Target, a universal stress protein from Burkholderiaceae: MYRKILVALDGSRLSLRAMDEAIQIAKLTHAHVHGVYVLDRAPAFPYTCHYDMAQLEAAFSHLGHASLDEATRALAVAGVDADTELIETKSMTEDIAACLQRCVKRYKPDLVVMGTHGRRGMRRSVFGSVAEQFVRGSTCPVLLVRAKRGKS

Starting binder, a nanobody (VHH): QVQLVESGGGVVQPGRSLRLSCAASGSTFNIYDMGWYRQAPGKQRELVASIDVADGSTNYADSVKGRFTISRDNSKNTMYLQMNSLKPEDTAVYYCYAEVERRYGYFTLRRKIYWGQGTQVTVSS

The predicted pose of the binder on its target:
């Protein structure tokens, strides 16, 4: 029975669907949910010597905070035991999957829930690179949530 | 790390008043938002009222505006919900919540919502 569920968030509608799946499981198992948004700083590292770090940090922080606020409201409305975390990649060489694995090592979930990719994942059997890399390094069950194809 | 204990719930007739209390204990220094959610049978929890710990600003659900008042006693780490002109639709389990934020570096933070165990409010004749 799952007791600790980690959900990977990226601000996309697919990650919100992943959150919804995690919530439903948590209601059944009375699990704690840990929502994690990763700030991928890798694109910004080449610019750190050229820009005001406070301005760059403010911009990245706004994106993460908006996603955490949305996740927090969903978790509160659902009434599940939960927390959320904003965490950043630590170097140009740490990707999102590796950062998520750092969270896994600390939180020690017995289930990880994440989206495969958003609407751009129309290709047959294609995982996004984050999901593929994370699953390859994972030692606990991973639930991958796909986009639903609507009638429209 | 934060414990919340609600009190003050009960059964009352329509039009009457109740006052709910929520005492916070433990590591309360990092609480930045507090308030009340409620959950009626078969429904999702809904925000009733919240109060910002830093500046005291309040927010209310439209269904309770003008009837409910949230307040906080900083010296006692206690929050109150004054519920006037109660209606049968206000019948629910009322949950106190507190939201905590901790920073672990320039970009890294963690947020957690703590919940009380809930107190029943029933409005019926």
């Amino acid at each position: 029975m799952y007791r600790k569920i980690l959900v990977a968030l990226d601000g996309s509608r697919l990650s919100l669907r992943a959150m919804d799946e995690a919530i439903q499981i948590a209601k059944l198992t009375h699990a704690h949910v840990h929502g994690v948004y990763v700030l991928d700083r890798a694109p910004a590292f080449p610019y750190t010597c050229h820009y005001d770090m406070a301005q760059l940090e403010a911009a990245f922080s706004h994106l993460g905070h908006a996603s955490l606020d949305e996740a927090t409201r969903a978790l509160a409305v659902a009434g599940v035991d939960a927390d959320t975390e904003l965490i950043e990649t630590k170097s140009m060489t740490e990707d999102i999957a590796a950062c998520l694995q750092r969270c896994v090592k600390r939180y020690k979930p017995d289930l990880v829930v994440m989206g495969t990719h958003g609407r751009r994942g129309m290709r047959r059997s294609v995982f996004g690179s984050v999901a593929e890399q994370f699953v390859r390094g994972s030692t606990c069950p991973v639930l991958l949530v796909r986009a639903k194809r609507g009638k429209s | 790390q934060v414990q919340l204990v609600e009190s003050g719930g009960g059964v009352v007739q329509p039009g009457r008043s109740l006052r709910l209390s929520c005492a916070a204990s433990g590591s309360t220094f990092n609480i930045y938002d507090m308030g009340w959610y409620r959950q009626a049978p078969g429904k999702q929890r809904e925000l009733v009222a919240s109060i910002d710990v830093a500046d005291g600003s309040t927010n209310y659900a439209d269904s309770v505006k003008g009837r409910f008042t949230i307040s906080r006693d900083n010296s006692k780490n206690t929050m109150y919900l004054q519920m006037n002109s109660l209606k049968p639709e206000d019948t629910a389990v009322y949950y106190c919540y507190a939201e905590v934020e901790r920073r672990y570096g320039y970009f890294t933070l963690r947020r957690k919502i703590y919940w009380g165990q809930g107190t029943q409010v029933t409005v019926s004749s």

The site spans a helical face of the target, running from E57 through H65, D69 and T72 to V77, and the neighboring strand from A82 to E88. The nanobody's CDR3 lies along that strand, with binder L109 and R111 forming backbone hydrogen bonds to target L86 and T84. Binder R110, R111 and K112 make salt bridges with target E85, D69 and D81, respectively, while framework residues Y37, Q44, R45 and W115 cover the end of the helix around target A76 and V77.

Numbering is sequential along each chain and follows no antibody scheme. Every mutation is in the binder, and each candidate is compared with the parent sequence, the best design up to that point. All structures and binding outcomes here are computed, not measured.

## Candidate 1: F107→D

F107→D, in CDR3, is predicted to be neutral. The phenylalanine rests against target L39, R41, E57 and E88. Aspartate gives up this packing but forms a backbone hydrogen bond with E88, which may compensate. The starting design remains the parent sequence.

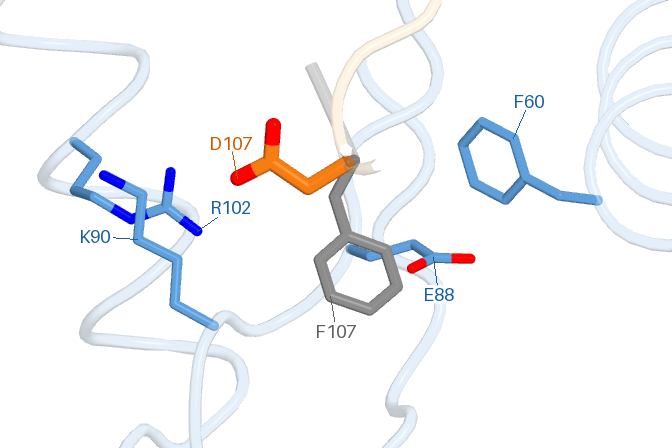
F107→D near target F60, E88, K90 and R102, with the old binder laid onto the new pose; in all close-ups the old side chain is gray, the new one orange and target residues blue. Each close-up shows one of several predicted models, with close polar atoms joined by dashes; the text follows the consensus of the predictions, so the two can differ.

## Candidate 2: D52→R

D52→R, in CDR2, is computed to be favorable. The aspartate has no consistent partner, whereas arginine just reaches target D69. Elsewhere, binder Y32 settles against target H65, and binder E99 and E101 gain hydrogen bonds to target T72 and H65. Replacing a negative charge with a positive one near D69 plausibly lets the nanobody sit more closely against the helix. The mutation enters the parent sequence.

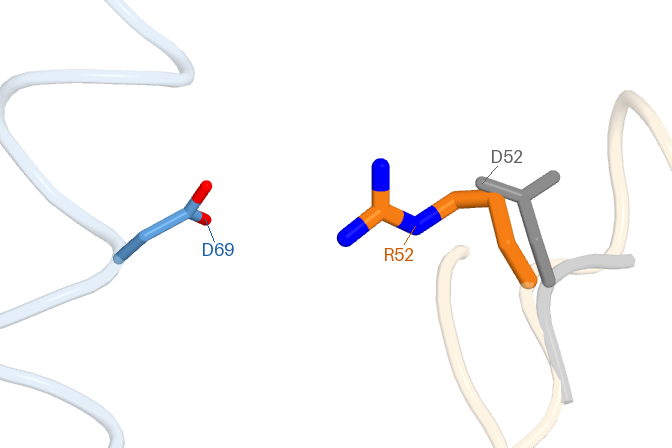
D52→R beside target D69, with the old binder laid onto the new pose.

## Candidate 3: T108→F

With T108→F, the nanobody is expected to be a much weaker binder. This CDR3 threonine only grazes target F60 and the strand from E85 to E88. Phenylalanine presses against E85 and I87, and binder R110 loses both its salt bridge to E85 and its contact with target R106. The ring appears to crowd out a more valuable neighbor, and threonine stays.

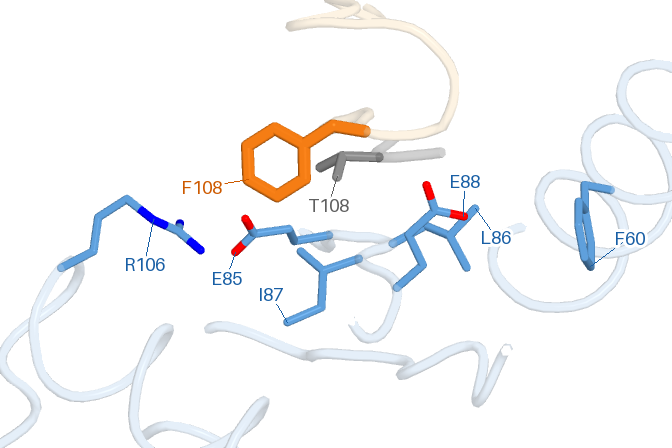
T108→F among target F60, E85, L86, I87, E88 and R106.

## Candidate 4: F107→W

F107→W leaves predicted binding about the same. In the current parent sequence, the phenylalanine touches target L56, F60 and E88. Tryptophan lies against E88 and K90 instead, and makes a backbone hydrogen bond to E88. The larger ring seems to exchange one set of contacts for another of similar value, so it is not adopted.

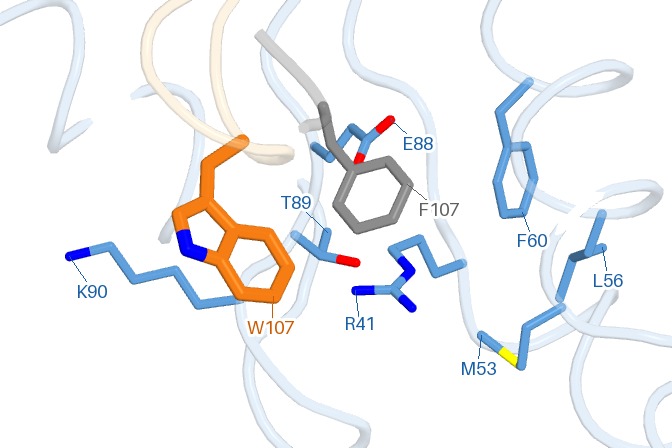
F107→W with target R41, M53, L56, F60, E88, T89 and K90.

## Candidate 5: L109→I

L109→I is predicted to improve binding. Both residues occupy the space where CDR3 meets target L68 on the helix and L86 on the strand, and both hydrogen-bond to the L86 backbone. Isoleucine touches target H65 in place of G64, and binder F107 regains contact with target E57. A β-branched side chain favors an extended backbone, which may suit this strand pairing while preserving the hydrophobic contact. I109 is carried forward.

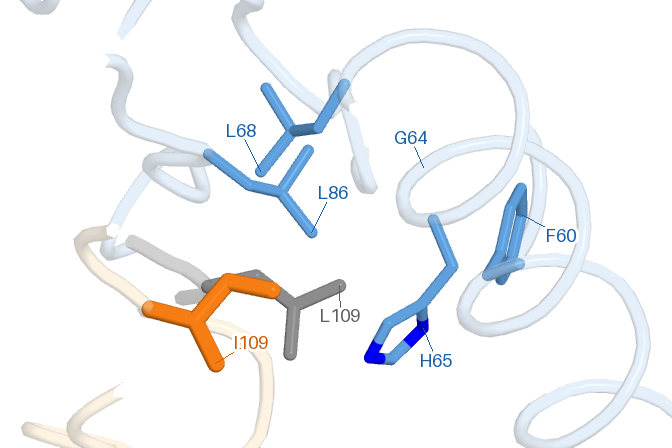
L109→I among target F60, G64, H65, L68 and L86.

## Candidate 6: F107→S

F107→S is computed to be unfavorable. The ring now spreads across target L39, R41, E57, F60, S61 and E88, whereas serine retains only E88, through packing and a backbone hydrogen bond. Lost packing could contribute, but aspartate was tolerated in an earlier parent sequence, so the contacts do not fully explain the result. F107 is retained.

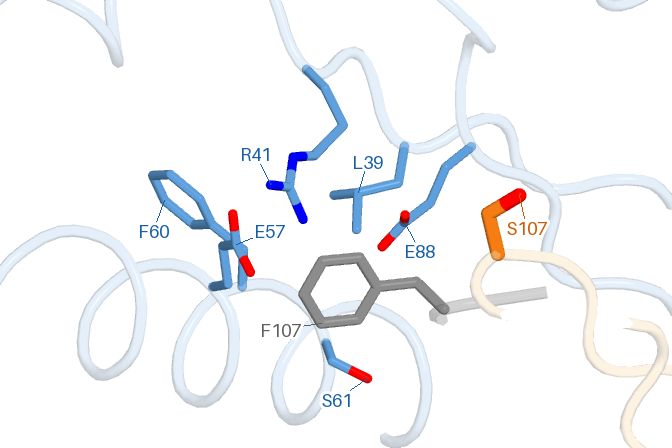
F107→S with target L39, R41, E57, F60, S61 and E88.

## Candidate 7: R110→S

R110→S, in CDR3, is predicted to be strongly deleterious. The arginine forms a salt bridge with target E85 and lies against target R106 despite their like charges. Serine still touches E85 but offers neither the charge nor the reach. Binder F107 and I109 also lose contact with target L39 and H65, respectively, suggesting that the arginine helps position the loop. The parent sequence stands.

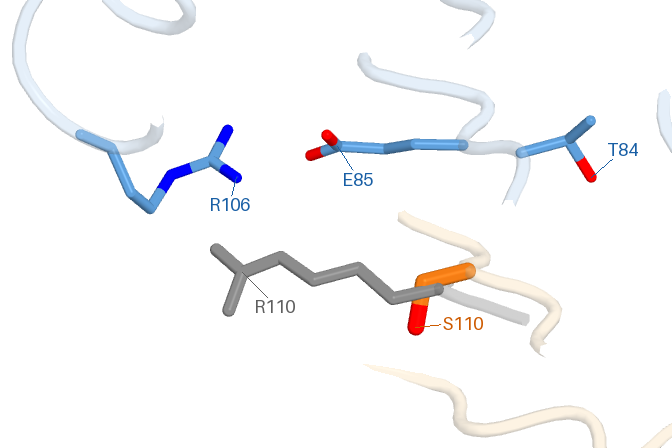
R110→S beside target T84, E85 and R106.

## Candidate 8: K112→D

The charge reversal K112→D is predicted to impair binding. This CDR3 lysine pairs with target D81 and leans against D83. Aspartate loses the salt bridge and brings a negative charge close to D83. Binder R110 picks up a salt bridge to D83, but that apparently does not offset the mismatch with this acidic patch. Lysine is kept.

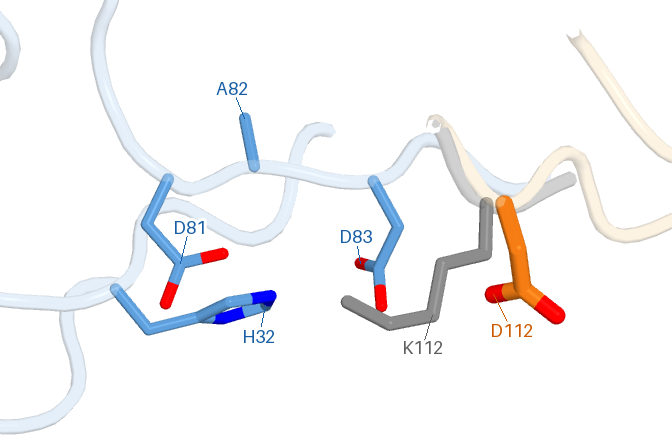
K112→D near target H32, D81, A82 and D83.

## Candidate 9: R52→G

R52→G is expected to give a weaker binder. In the present parent sequence, the CDR2 arginine makes a full salt bridge with target D69. Glycine has no lasting contact with the target, and binder I109 loses its packing against target H65 and L86. Since both aspartate and glycine fare worse than arginine, a long, positive side chain probably contributes something beyond the mere absence of an acid. R52 stays.

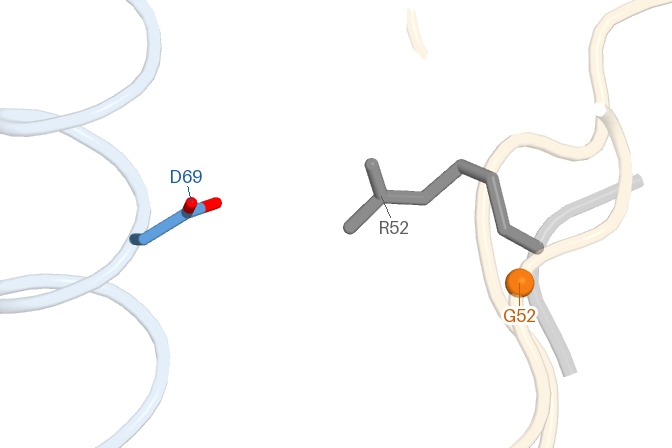
R52→G opposite target D69.

## Candidate 10: R111→K

R111→K is computed to be highly unfavorable. Lysine preserves this CDR3 position's salt bridge to target D69 and its backbone hydrogen bond to T84, but loses the contact with L68. Binder R52 also loses its bridge to D69, and binder E99 separates from target T72. Charge alone is evidently insufficient: arginine's longer reach and flat guanidinium group may organize the surrounding contacts. The mutation is discarded.

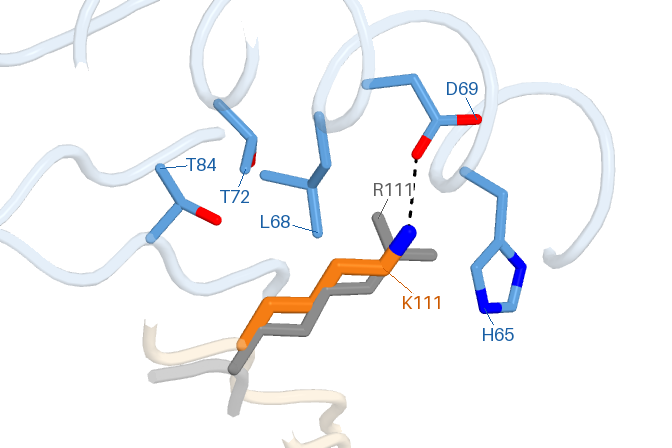
R111→K with target H65, L68, D69, T72 and T84.

## Candidate 11: R103→Y

A large drop in predicted binding follows R103→Y, in CDR3. The arginine only brushes target H65, and tyrosine makes similarly light contact with S61 and H65, so the direct contacts explain little. Binder F107, however, loses its packing against target L39, R41 and E57. An altered loop shape, or the loss of positive charge near an acidic surface, may be responsible. The parent sequence is unchanged.

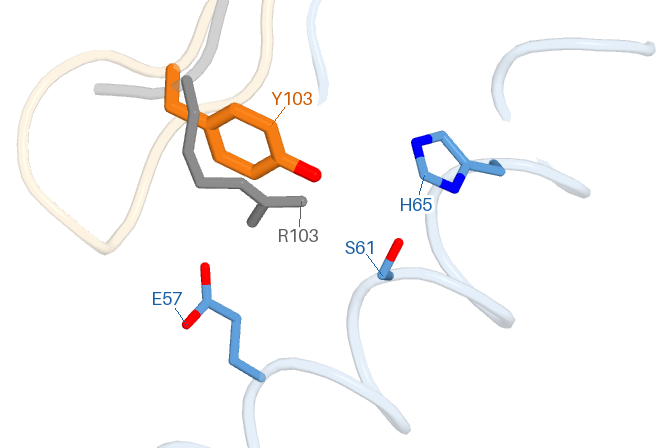
R103→Y near target E57, S61 and H65.

## Candidate 12: R110→T

R110→T is predicted to be deleterious. Like serine, threonine touches target E85 without a salt bridge and does not reach target R106. Binder F107 also loses target L39, R41 and E57. The predicted penalty is smaller than with serine, perhaps because a branched residue suits the extended backbone, but arginine remains the choice.

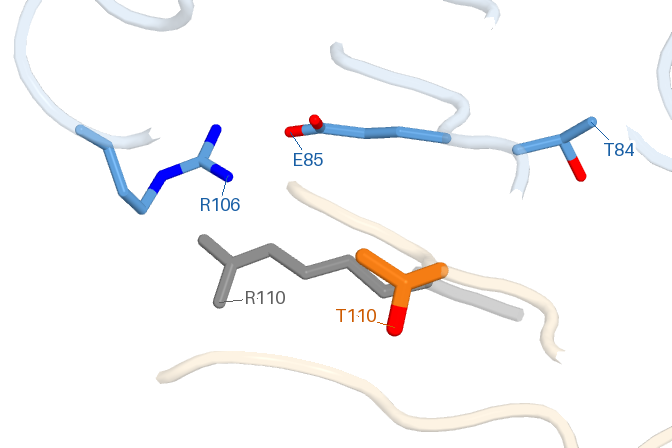
R110→T beside target T84, E85 and R106.

## Candidate 13: Y106→R + I113→L

The CDR3 pair Y106→R + I113→L is predicted to be beneficial. Binder Y106 lies against target E57, and arginine keeps that contact while adding a salt bridge. At position 113, isoleucine touches target T72, whereas leucine covers both T72 and A76. Each change makes chemical sense, one matching an acid and the other extending nonpolar contact along the helix, but neither is tested alone and the credit cannot be divided. Both join the parent sequence.

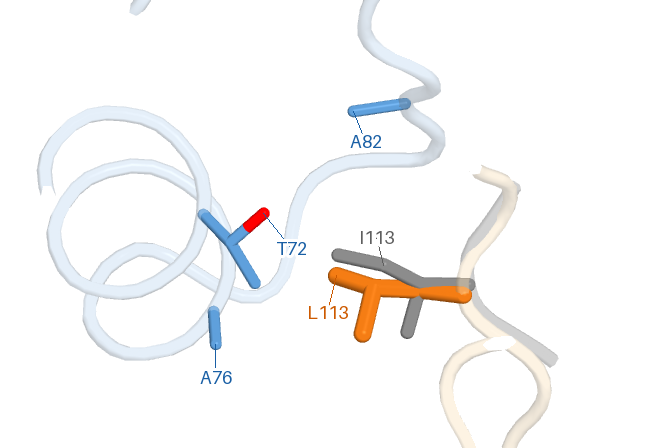
I113→L, one mutation of the pair, with target T72, A76 and A82.

## Candidate 14: R110→E

R110→E is predicted to impair binding severely. Glutamate might seem a natural partner for target R106, yet no such pairing appears. The salt bridge to target E85 is lost, the new carboxylate sits close to target D83, and binder F107 again loses target L39, R41 and E57. The strand's acids seem to matter more here than the nearby positive charge. The mutation is not kept.

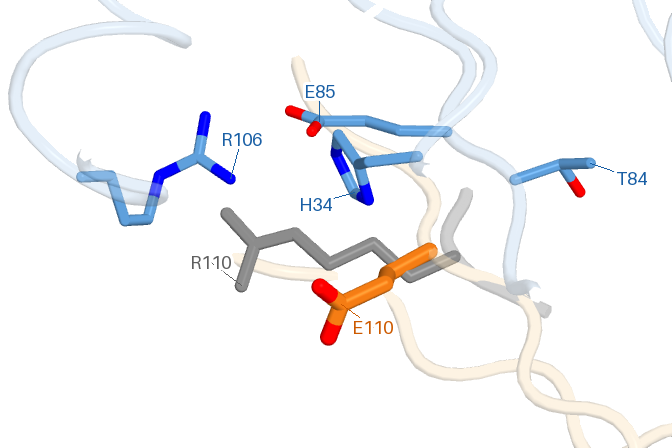
R110→E near target H34, T84, E85 and R106.

## Candidate 15: R111→T

The R111→T candidate is expected to be a far weaker binder. Threonine keeps the backbone hydrogen bond to target T84 and a contact with H65, but loses L68 and the salt bridge to D69. Binder Y32 and R52 lose their bonds to D69 as well. As with lysine, strand pairing survives while contacts on the helix are disrupted, which suggests that the arginine side chain ties the two regions together. R111 is retained.

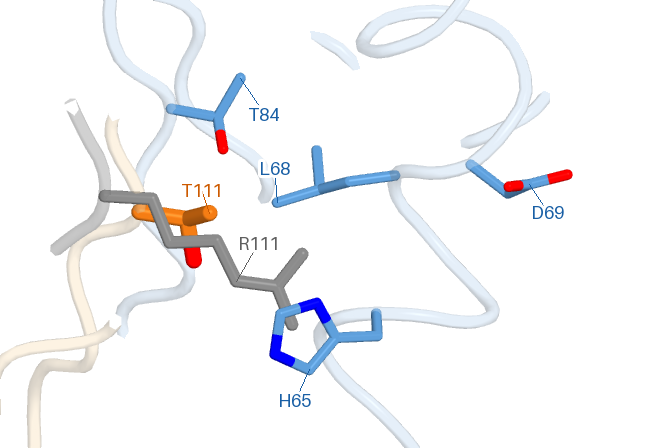
R111→T with target H65, L68, D69 and T84.

## Candidate 16: R110→Y

R110→Y is computed to be very unfavorable. Tyrosine lies against target D83 and hydrogen-bonds to it, abandoning the arginine's contacts with target E85 and R106. Farther away, binder Y32 and R52 lose their bonds to target D69. Every replacement tried at position 110 forfeits the E85 salt bridge, and neither bulk nor a new hydrogen bond appears to make up for it. The parent sequence keeps its arginine.

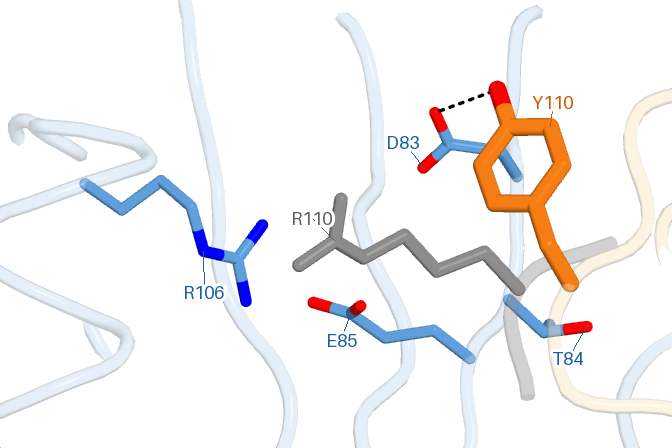
R110→Y among target D83, T84, E85 and R106.

## Candidate 17: Y32→D

For Y32→D, in CDR1, the predicted effect is sharply deleterious. The tyrosine rests against target H65 and D69 and hydrogen-bonds to the latter. Aspartate makes no stable contact, and the links from binder R52 to target D69 and from binder E99 to target T72 disappear too. A short acid probably both removes useful packing and repels D69. Y32 remains.

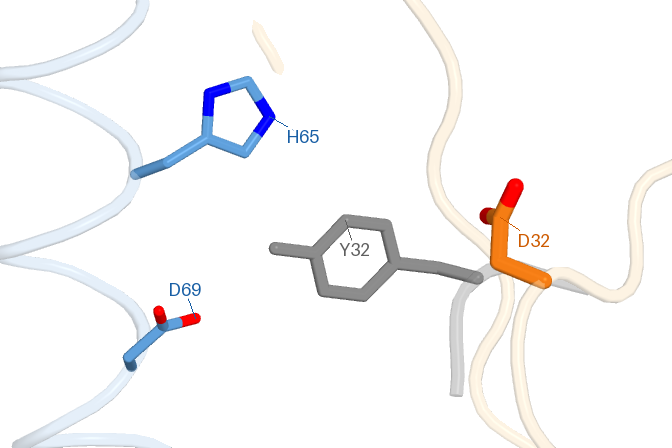
Y32→D opposite target H65 and D69.

## Candidate 18: L113→F

L113→F is predicted to weaken binding greatly. Leucine covers target T72 and A76, while phenylalanine keeps T72 but trades A76 for L75 and A82. The ring finds new partners and binder R111 gains a hydrogen bond to target H65, so the contacts give no clear reason for so large a penalty. A rigid aromatic group may fit poorly where helix and strand meet. Leucine is kept.

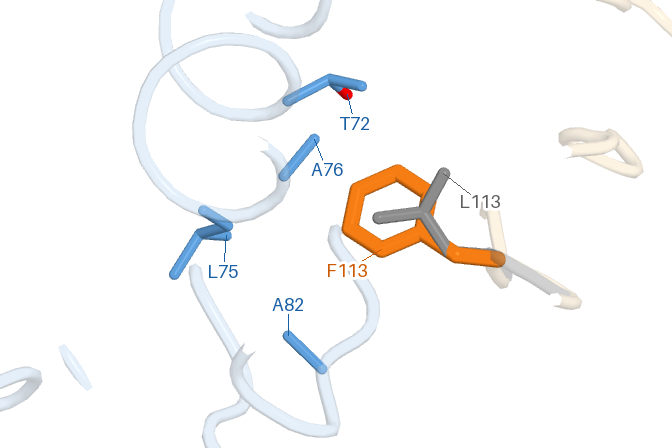
L113→F among target T72, L75, A76 and A82.

## The resulting design

The best design overall is candidate 13, which carries D52→R + Y106→R + L109→I + I113→L. It is expected to be a much stronger binder than the starting nanobody, and its interface is predicted with confidence.

Final sequence: QVQLVESGGGVVQPGRSLRLSCAASGSTFNIYDMGWYRQAPGKQRELVASIRVADGSTNYADSVKGRFTISRDNSKNTMYLQMNSLKPEDTAVYYCYAEVERRYGRFTIRRKLYWGQGTQVTVSS

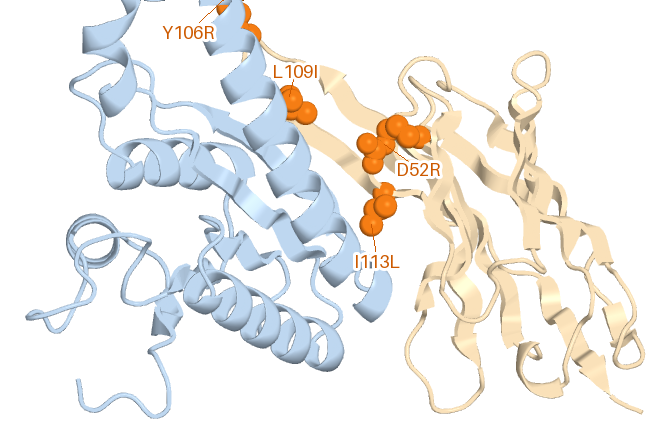
The whole final complex, with the target in pale blue, the binder in pale orange and the side chains that differ from the start as orange spheres.

## What the target favors

The predictions favor a CDR3 that pairs with the target's strand at T84 and L86 and presents positive side chains to the surrounding acids. Binder R110 serves target E85, binder K112 serves target D81, and binder R111, R52 and Y32 converge on target D69. Arginine is preferred over every alternative tried at 110 and 111, including lysine at 111. It is also preferred to tyrosine at 103, despite little direct contact there.

For nonpolar contacts, the predictions favor medium-sized aliphatic residues: isoleucine at binder position 109, against target L68 and L86, and leucine at 113, against target T72 and A76. The advantage of that leucine over isoleucine, like that of binder R106 facing target E57, is supported only as part of a pair. Position 107 is more permissive, with aspartate and tryptophan matching phenylalanine in earlier parent sequences, although serine falls short.

The predictions argue against acids at binder positions 32, 52, 110 and 112, and against the aromatic replacements tried at 103, 108, 110 and 113. Above all, they favor preserving the network around target D69 and the salt bridge to target E85.